The starting design is a 70-residue helical minibinder that rests against loops and helices of maleamate amidohydrolase from Pseudomonadota.

Target sequence: MEDIYRERTYGAETIGYGDKPGIVVVDFQTGFTDPQYPLAGAPLVARAVDNTARLLDVARRAGVPVVCCYTAYASVRDMPHWKVAAVREQFIHGHPCTELDPRIYDASYDVPLCKTGASIFFQTPVTSYFAKERVDTVIVTGCVTSGCVRASIIDSFSHGYRTMVPEDCVGDHEEGPHRDNLRDVGRRYADIVDADGVIEFIETWRKKNA

Starting design: SDILGGISPASQLRYYREFLKALKDNAAEGDFAKGKRLLKKFLRFYPDSPYYDKFRDEYRRLFAEEIARE

Here is the predicted structure of the unmutated complex.
Amino acid sequence: MEDIYRERTYGAETIGYGDKPGIVVVDFQTGFTDPQYPLAGAPLVARAVDNTARLLDVARRAGVPVVCCYTAYASVRDMPHWKVAAVREQFIHGHPCTELDPRIYDASYDVPLCKTGASIFFQTPVTSYFAKERVDTVIVTGCVTSGCVRASIIDSFSHGYRTMVPEDCVGDHEEGPHRDNLRDVGRRYADIVDADGVIEFIETWRKKNA
Amino acid sequence: SDILGGISPASQLRYYREFLKALKDNAAEGDFAKGKRLLKKFLRFYPDSPYYDKFRDEYRRLFAEEIARE
């Protein structure tokens, strides 16, 4: 029950939503979502895909900017020094593993982008797009919670966004890393929320901007 | 686990169907090693699935000859 971090004032403040949301969807690509591939099949990720799809339907109807990223490279030559063999072998342009999951990605609305680092913000035009759209609140979804999602949360924070993480819209291979990483970012960088809470905010925001 | 205890019956069926499709594709390609890894993955990830035994039975059916040689 004793939380030594709370005693040291970690998590004392709530960030709260700002004026306009934008949603980033980190690496919901076939290599992470189709069970046939080595990095895919985890139930926390399957759950996150379901909840994110539901959230995105509401977000699009409300006019909320949506960015979906996938990780891919031309070859091993332009990769960072990945420790994950499946990434080195399969996350090559043209491989099915790099395709955005059709349950998530809506080509008629979403902004798709390729990332080459862990964070969706690293060397990508996400900040330019969100500046154009006047986004001040970033909703982070995707996989995996301990990897590219964590990096993206920290970068969102570092860029000055109000950062919201719906815990049921992010997933990992195991509950331990998922819970620990959400705990850690919730202490410092982001508000931990859920899909229903974000949907409620978006619907309120929509009514105010109708 | 507490997180996964809230998964609806409809979602449980959908997740099973995704794994079953992958398993059938592995069998059509003749890839026994990949099929075996997929079985282990499903049984480990979904130990309380109502489709646990059904998935194992499908694996045994699709790879019967390979299993017999083992």
């Amino acid at each position: 029950m004793e939380d030594i971090y709370r005693e040291r004032t970690y998590g004392a403040e709530t960030i709260g939503y700002g004026d306009k949301p934008g949603i980033v969807v980190v690496d919901f690509q076939t290599g992470f979502t189709d069970p046939q591939y080595p990095l895919a099949g985890a139930p926390l990720v399957a759950r996150a895909v379901d909840n994110t799809a539901r959230l995105l339907d509401v977000a699009r109807r409300a006019g909320v900017p949506v960015v979906c990223c996938y990780t891919a490279y031309a070859s091993v030559r332009d990769m960072p020094h990945w420790k994950v063999a499946a990434v080195r072998e399969q996350f090559i342009h043209g491989h099915p593993c790099t395709e955005l999951d059709p349950r998530i990605y809506d080509a008629s609305y979403d902004v798709p982008l390729c990332k080459t680092g862990a964070s969706i913000f690293f060397q990508t035009p996400v900040t330019s797009y969100f500046a154009k759209e006047r986004v001040d609140t970033v909703i982070v979804t995707g996989c995996v919670t301990s990897g590219c999602v964590r990096a993206s949360i920290i970068d969102s924070f570092s860029h000055g966004y109000r950062t919201m993480v719906p815990e049921d819209c992010v997933g990992d291979h195991e509950e331990g890393p998922h819970r620990d990483n959400l705990r850690d970012v919730g202490r410092r960088y982001a508000d931990i929320v859920d899909a229903d809470g974000v949907i409620e905010f978006i619907e309120t925001w929509r009514k105010k901007n109708a | 686990s507490d997180i996964l205890g809230g998964i609806s019956p409809a979602s449980q069926l959908r997740y099973y169907r995704e794994f079953l499709k992958a398993l059938k594709d592995n069998a059509a390609e003749g890839d026994f090693a990949k099929g075996k890894r997929l079985l282990k993955k499903f049984l480990r990830f979904y130990p309380d699935s109502p489709y646990y035994d059904k998935f194992r039975d499908e694996y045994r059916r699709l790879f019967a000859e390979e299993i017999a040689r083992e």

All structures and binding outcomes here are predicted, and none is measured.

From the binder's first helix, I3 and L4 cover target P43, L44 and E175. On the second, R14 and Y15 engage target D50, E18 pairs with target R103, and F19 and A22 lie against target P35, Q36 and G41. On the third, L38 meets target P35, K41 hydrogen-bonds to the backbone of target P35, Y37 and A40, and F45 and Y46 cover the target's G41–P43 stretch. Each candidate is compared with the template, the best design so far.

With I3F/Y46M, computed binding goes down sharply. In the template, I3 sits against target L44 and E175, and Y46 against target P43. The candidate cannot be placed reliably, so there are no new contacts to show which swap does the damage.

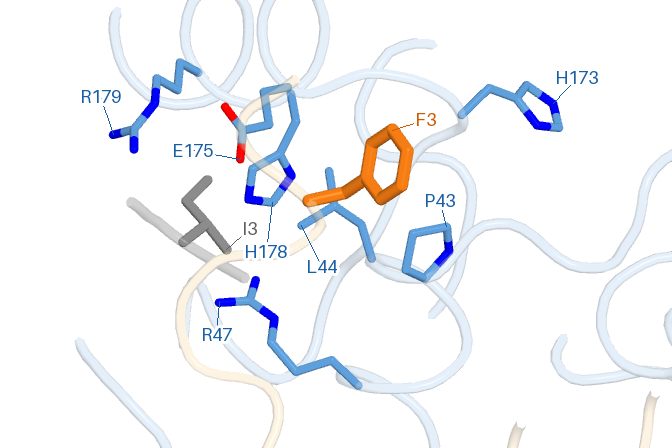
I3F is overlaid on the template's pose near target P43, L44 and E175, with the old side chain gray, the new one orange and target residues blue. Only one of the repeated predictions is pictured each time, with dashes for its possible hydrogen bonds; the text goes by what most predictions agree on, which may be fewer bonds.

D2E/F45S is predicted to bind far worse and has no dependable pose. D2 only grazes target E175 and R179, whereas F45 covers target G41, A42 and P43. Trading that broad ring for a small polar group is the likelier cause.

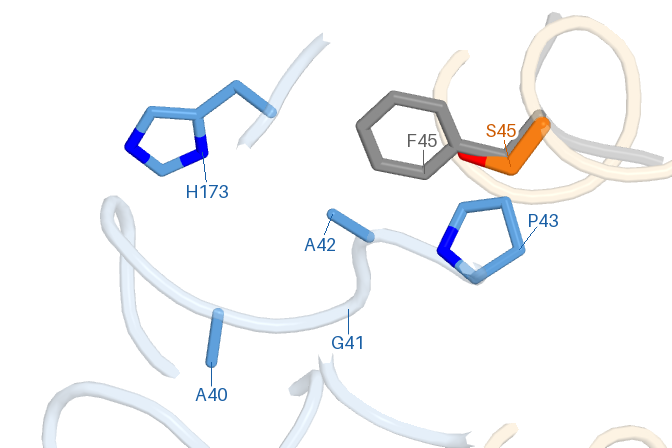
F45S is overlaid on the template's pose beside target G41, A42 and P43.

I3K/L38W is expected to be a much weaker binder, and its position on the target is uncertain. Lysine puts a charge where isoleucine meets target L44, though the acidic target E175 is nearby, and tryptophan adds bulk where L38 meets target P35. Either could spoil the fit.

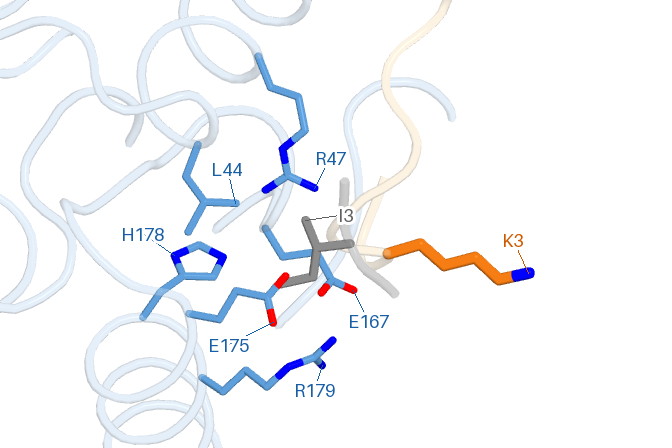
I3K is laid onto the template's pose near target L44, E175 and R179.

G6L/F45Y is predicted to bind better and becomes the template. In the first helix, G6 has no lasting contact, but L6 reaches target R47, plausibly using the arginine's nonpolar stem. Y45 keeps a ring over target G41–P43. Elsewhere, I3 gains target P43 and S11 hydrogen-bonds to target D50, while L4 leaves target P43 and L44. The two swaps' contributions cannot be separated.

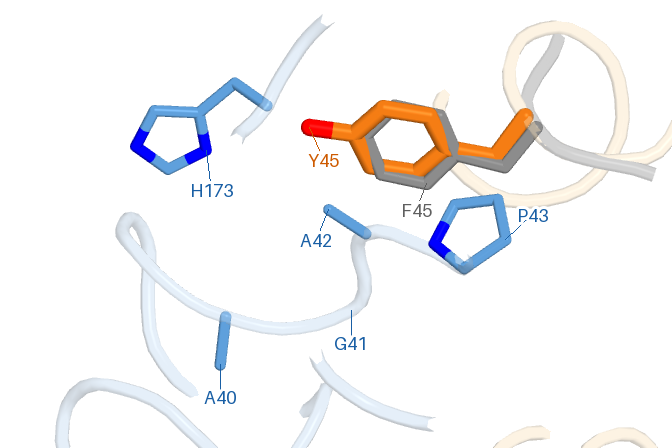
F45Y is shown with target G41, A42, P43 and H173.

Under F19L/A22T the modelled interaction gets much weaker, and no reliable pose emerges. F19 spans target P35 and G41, with A22 against target Q36. Leucine may cover this loop less well than a flat ring, or the branched threonine may crowd it.

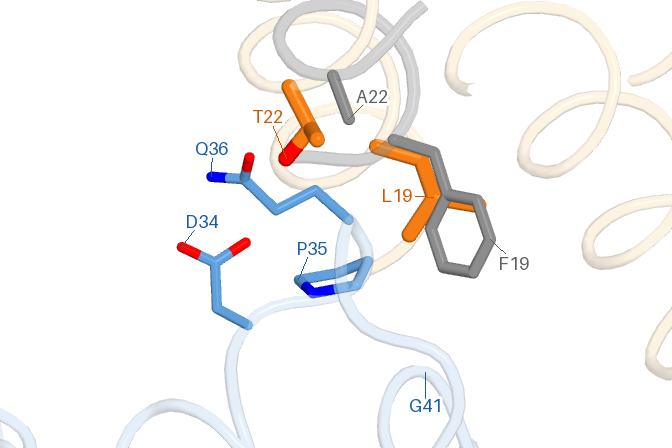
F19L and A22T appear beside target P35, Q36 and G41.

I7L/Y45S is far inferior by the score. The binder's loop residue I7 normally touches target P43, and Y45 covers target G41–P43, but this candidate finds no convincing placement. Serine at binder position 45 has now accompanied two such failures, which casts suspicion on the missing ring.

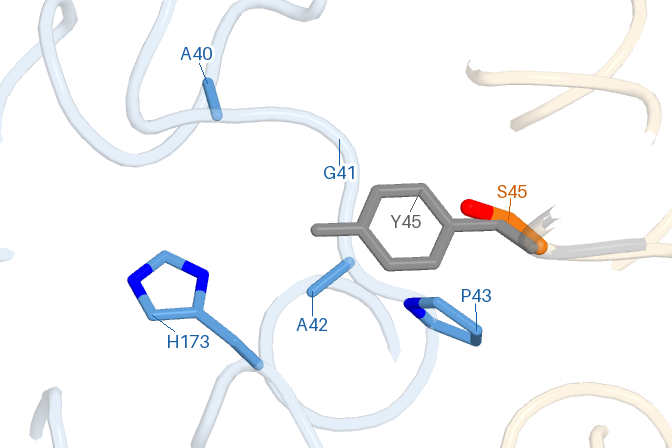
Y45S is overlaid on the template's pose near target G41, A42 and P43.

With S11T/E18M, computed binding goes up greatly, and both second-helix swaps are carried forward. T11 keeps the hydrogen bond to target D50 and, with its extra methyl, also presses against that residue. M18 gives up a salt bridge to target R103 but lies along target D34 as well as P35, suggesting that nonpolar coverage can outweigh a charge pair here. Y15 trades hydrogen bonds with target A46, R47 and D50 for one with target R103, and Y45 gains one to target H173.

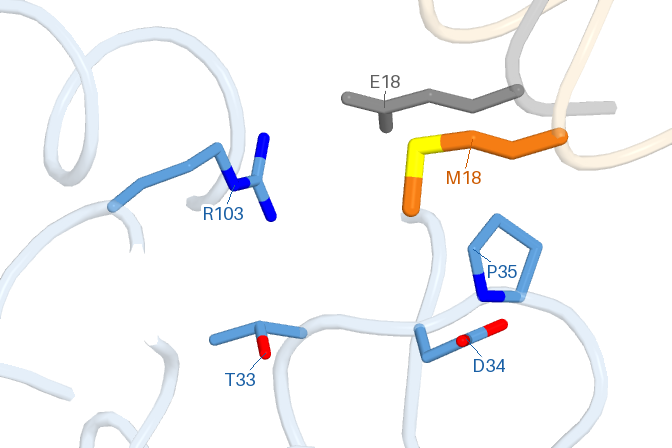
E18M is shown among target T33, D34, P35 and R103.

T11M/F19Y is expected to be a weaker binder. M11 spreads over target A46, R47 and D50 but loses threonine's hydrogen bond. Y19 retains target P35 and G41 and adds a bond to the latter's backbone. The lost bond to target D50, or the cost of burying a hydroxyl, may outweigh the additions.

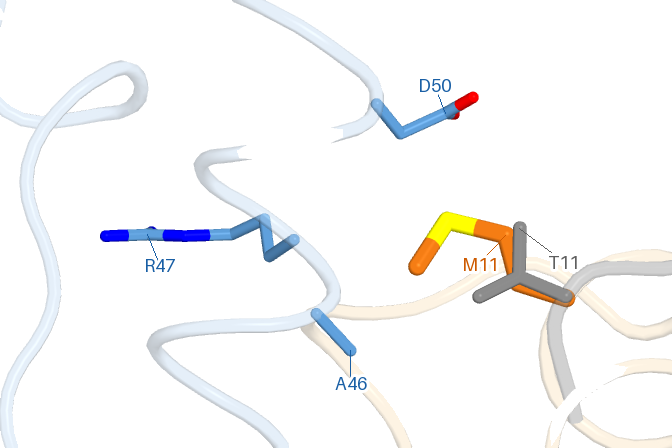
T11M appears next to target A46, R47 and D50.

F19L/Y46S is predicted to bind much worse, with no trustworthy pose. It removes both the ring on target P35 and G41 and the tyrosine that rests on target P43 and bonds to the backbone of target G41. F19L again accompanies a collapse, though it is never tested alone.

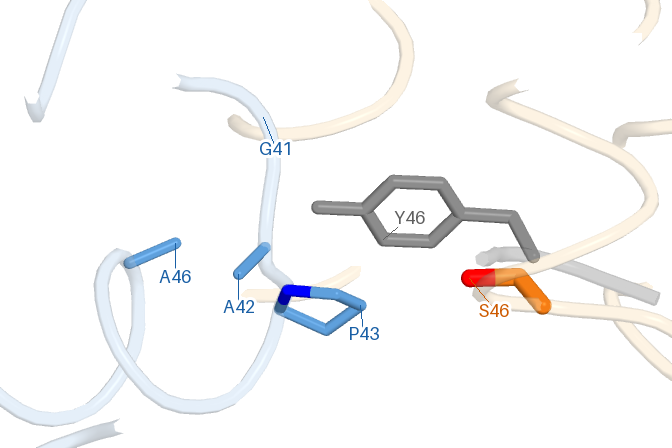
Y46S is shown with target G41, A42, P43 and A46.

K41I/Y46L leaves computed binding about level, and the template stays. I41 loses lysine's backbone hydrogen bonds and merely brushes target G41. L46 holds target P43 without tyrosine's hydrogen bond. Meanwhile L6 moves from target R47 to target L44 and E175, which might compensate, but the contacts do not clearly explain why the losses cost so little.

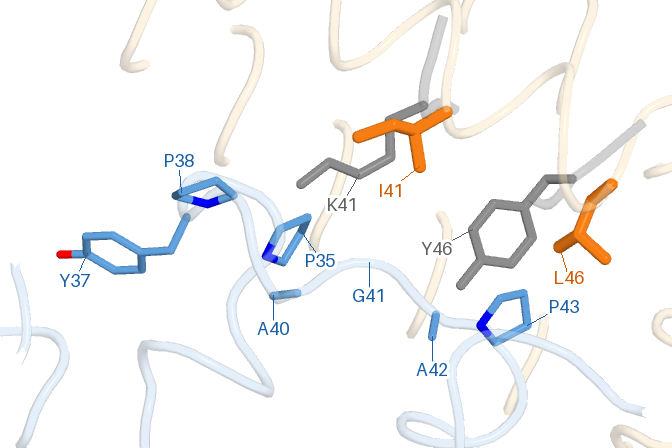
K41I and Y46L appear along target P35, Y37, A40, G41 and P43.

The modelled interaction gets weaker with R14N/Y46V. N14 reduces the salt bridge with target D50 to a neutral hydrogen bond, while also removing a positive charge near target R103. V46 keeps target P43 but drops the bond to target G41. Since L46 loses that bond too without a net penalty, the salt bridge or valine's shorter reach seems more likely to matter.

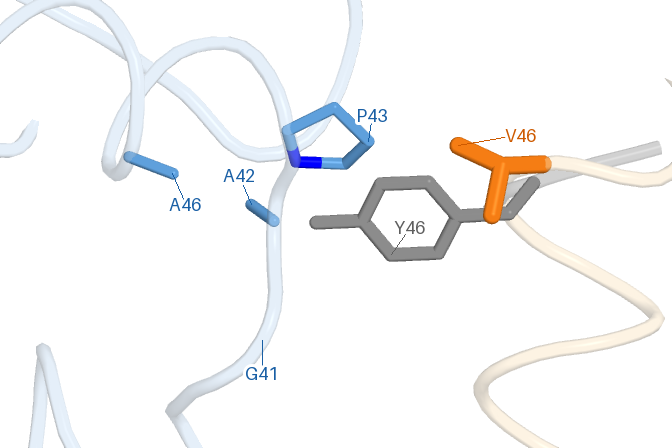
Y46V is shown beside target G41, A42 and P43.

I3D/T11R sends computed binding steeply down. R11 forms a salt bridge with target D50 and a hydrogen bond with target N51, both favorable in appearance. However, D3 abandons isoleucine's contacts with target P43, L44 and E175 and sets a negative charge near that glutamate. Repulsion and lost packing plausibly dominate.

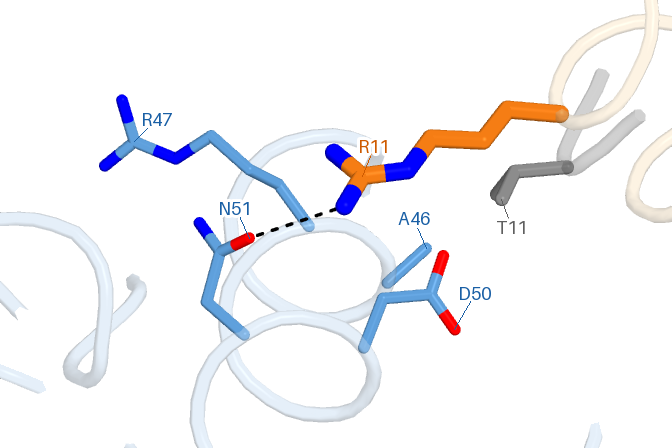
T11R appears with target A46, R47, D50 and N51.

I7N/K41L is expected to be a far weaker binder. N7 exchanges nonpolar contact with target P43 and R47 for a hydrogen bond to the proline's backbone. L41 cannot donate lysine's hydrogen bonds and scarcely reaches target A40. The earlier tolerance of K41I points toward I7N, although leucine and isoleucine need not behave alike.

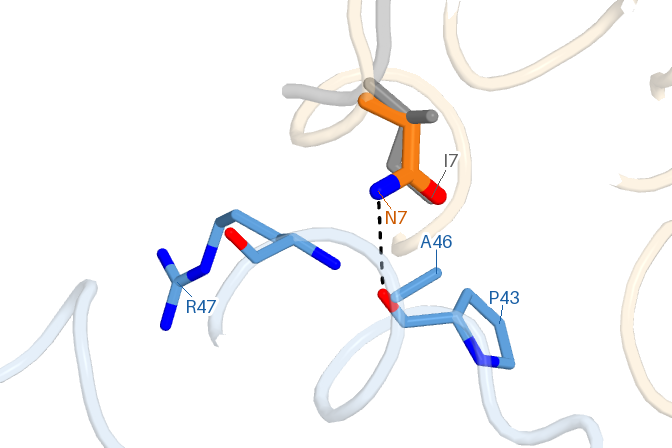
I7N is shown near target P43, A46 and R47.

R14A/F19W is inferior by the score. A14 makes no lasting contact, while W19 meets the same target P35 and G41 as phenylalanine. Both candidates lacking R14 decline, consistent with a useful salt bridge to target D50, though tryptophan's bulk may contribute.

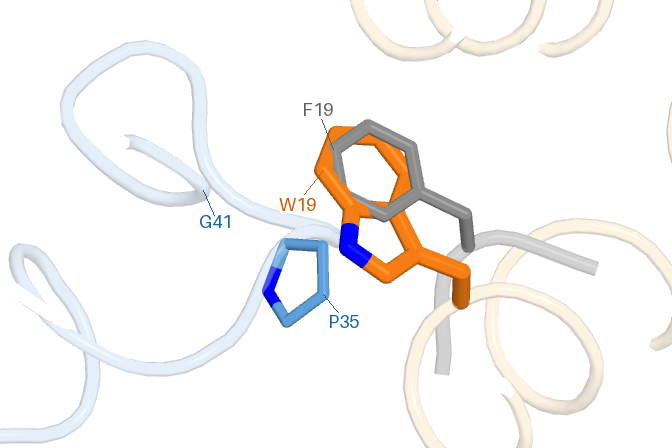
F19W appears against target P35 and G41.

With Y15M/P47G the modelled interaction gets stronger, making this the new template. M15 gives up the hydrogen bond to target R103, keeps target P35 and A46, and adds target G41, perhaps because a flexible chain follows this surface better. T11 gains target A46 and M18 gains target R103, while L6 leaves target R47 and Y45 loses its bond to target H173. Binder position 47, in a loop, has no stable contact before or after, but glycine could act through backbone flexibility.

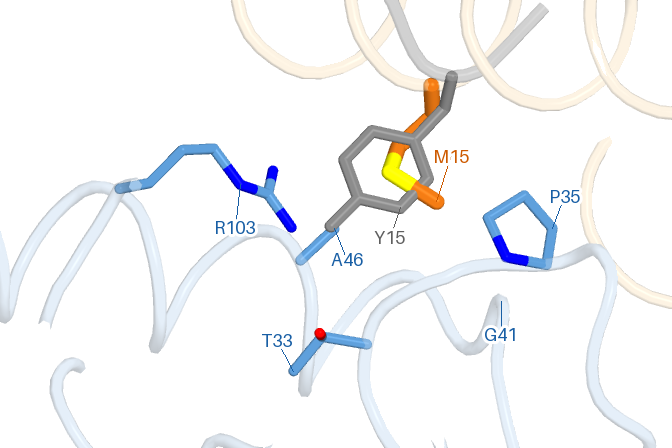
Y15M is shown among target P35, G41, A46 and R103.

K41L/Y45M is predicted to bind far worse. L41 lets go of the backbone of target P35, Y37 and A40, while M45 still contacts target G41–P43 without a ring. Because K41I sheds the same bonds with no net loss, the missing ring, leucine's shape or their combination may be responsible.

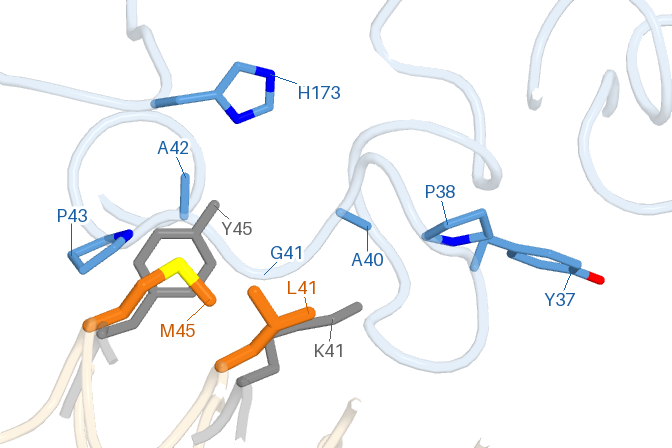
K41L and Y45M appear with target Y37, A40, G41, A42 and P43.

For I7V/Y52F, computed binding is essentially unchanged, and neither swap is kept. The shorter V7 retains target P43 but loses target R47, suggesting that the proline is the more useful contact. Binder position 52, in the fourth helix, makes no consistent target contact with either ring.

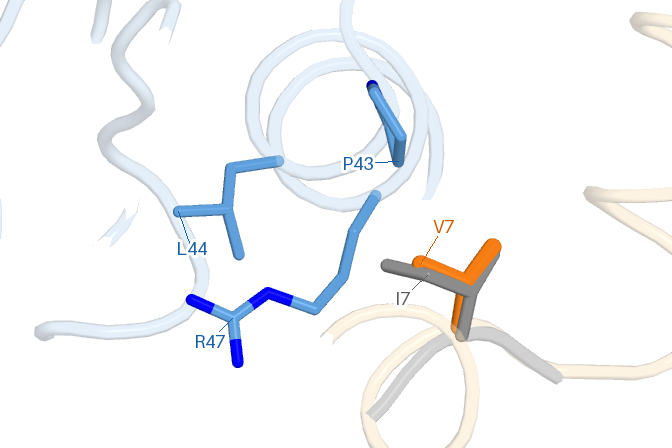
I7V is shown beside target P43, L44 and R47.

The best design overall carries G6L/S11T/Y15M/E18M/F45Y/P47G. It has a confidently modelled interface and is expected to be a much stronger binder than the start.

Final design: SDILGLISPATQLRMYRMFLKALKDNAAEGDFAKGKRLLKKFLRYYGDSPYYDKFRDEYRRLFAEEIARE

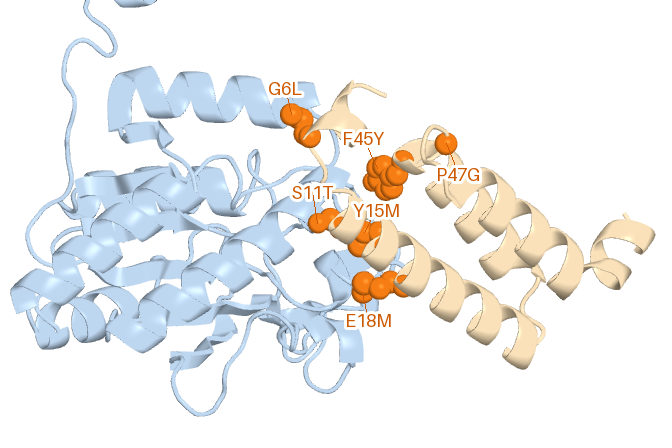
The final complex shows the target in pale blue and the binder in pale orange, with side chains that differ from the start as orange spheres.

The predictions favor broad nonpolar coverage of the target's P35 and G41–P43 surface, with polar anchoring at target D50. Every swap comes paired, so preferences at single positions remain inferences. On the binder, the favored arrangement has methionines at 15 and 18 and phenylalanine at 19 around target P35, an aromatic ring at 45 over target G41–P43, and isoleucine at 3, isoleucine or valine at 7, and tyrosine or leucine at 46 around target P43. Target D50 is best served by a hydrogen bond from T11 and a salt bridge from R14. K41 suits the target loop's backbone carbonyls, although isoleucine is tolerated there alongside Y46L.

The predictions argue against serine at binder positions 45 and 46, leucine at 19 and 41, a charge or a ring at 3, asparagine at 7, long side chains at 11, and removal of R14. They also give little reason to trade packing for an extra hydrogen bond or salt bridge on this surface.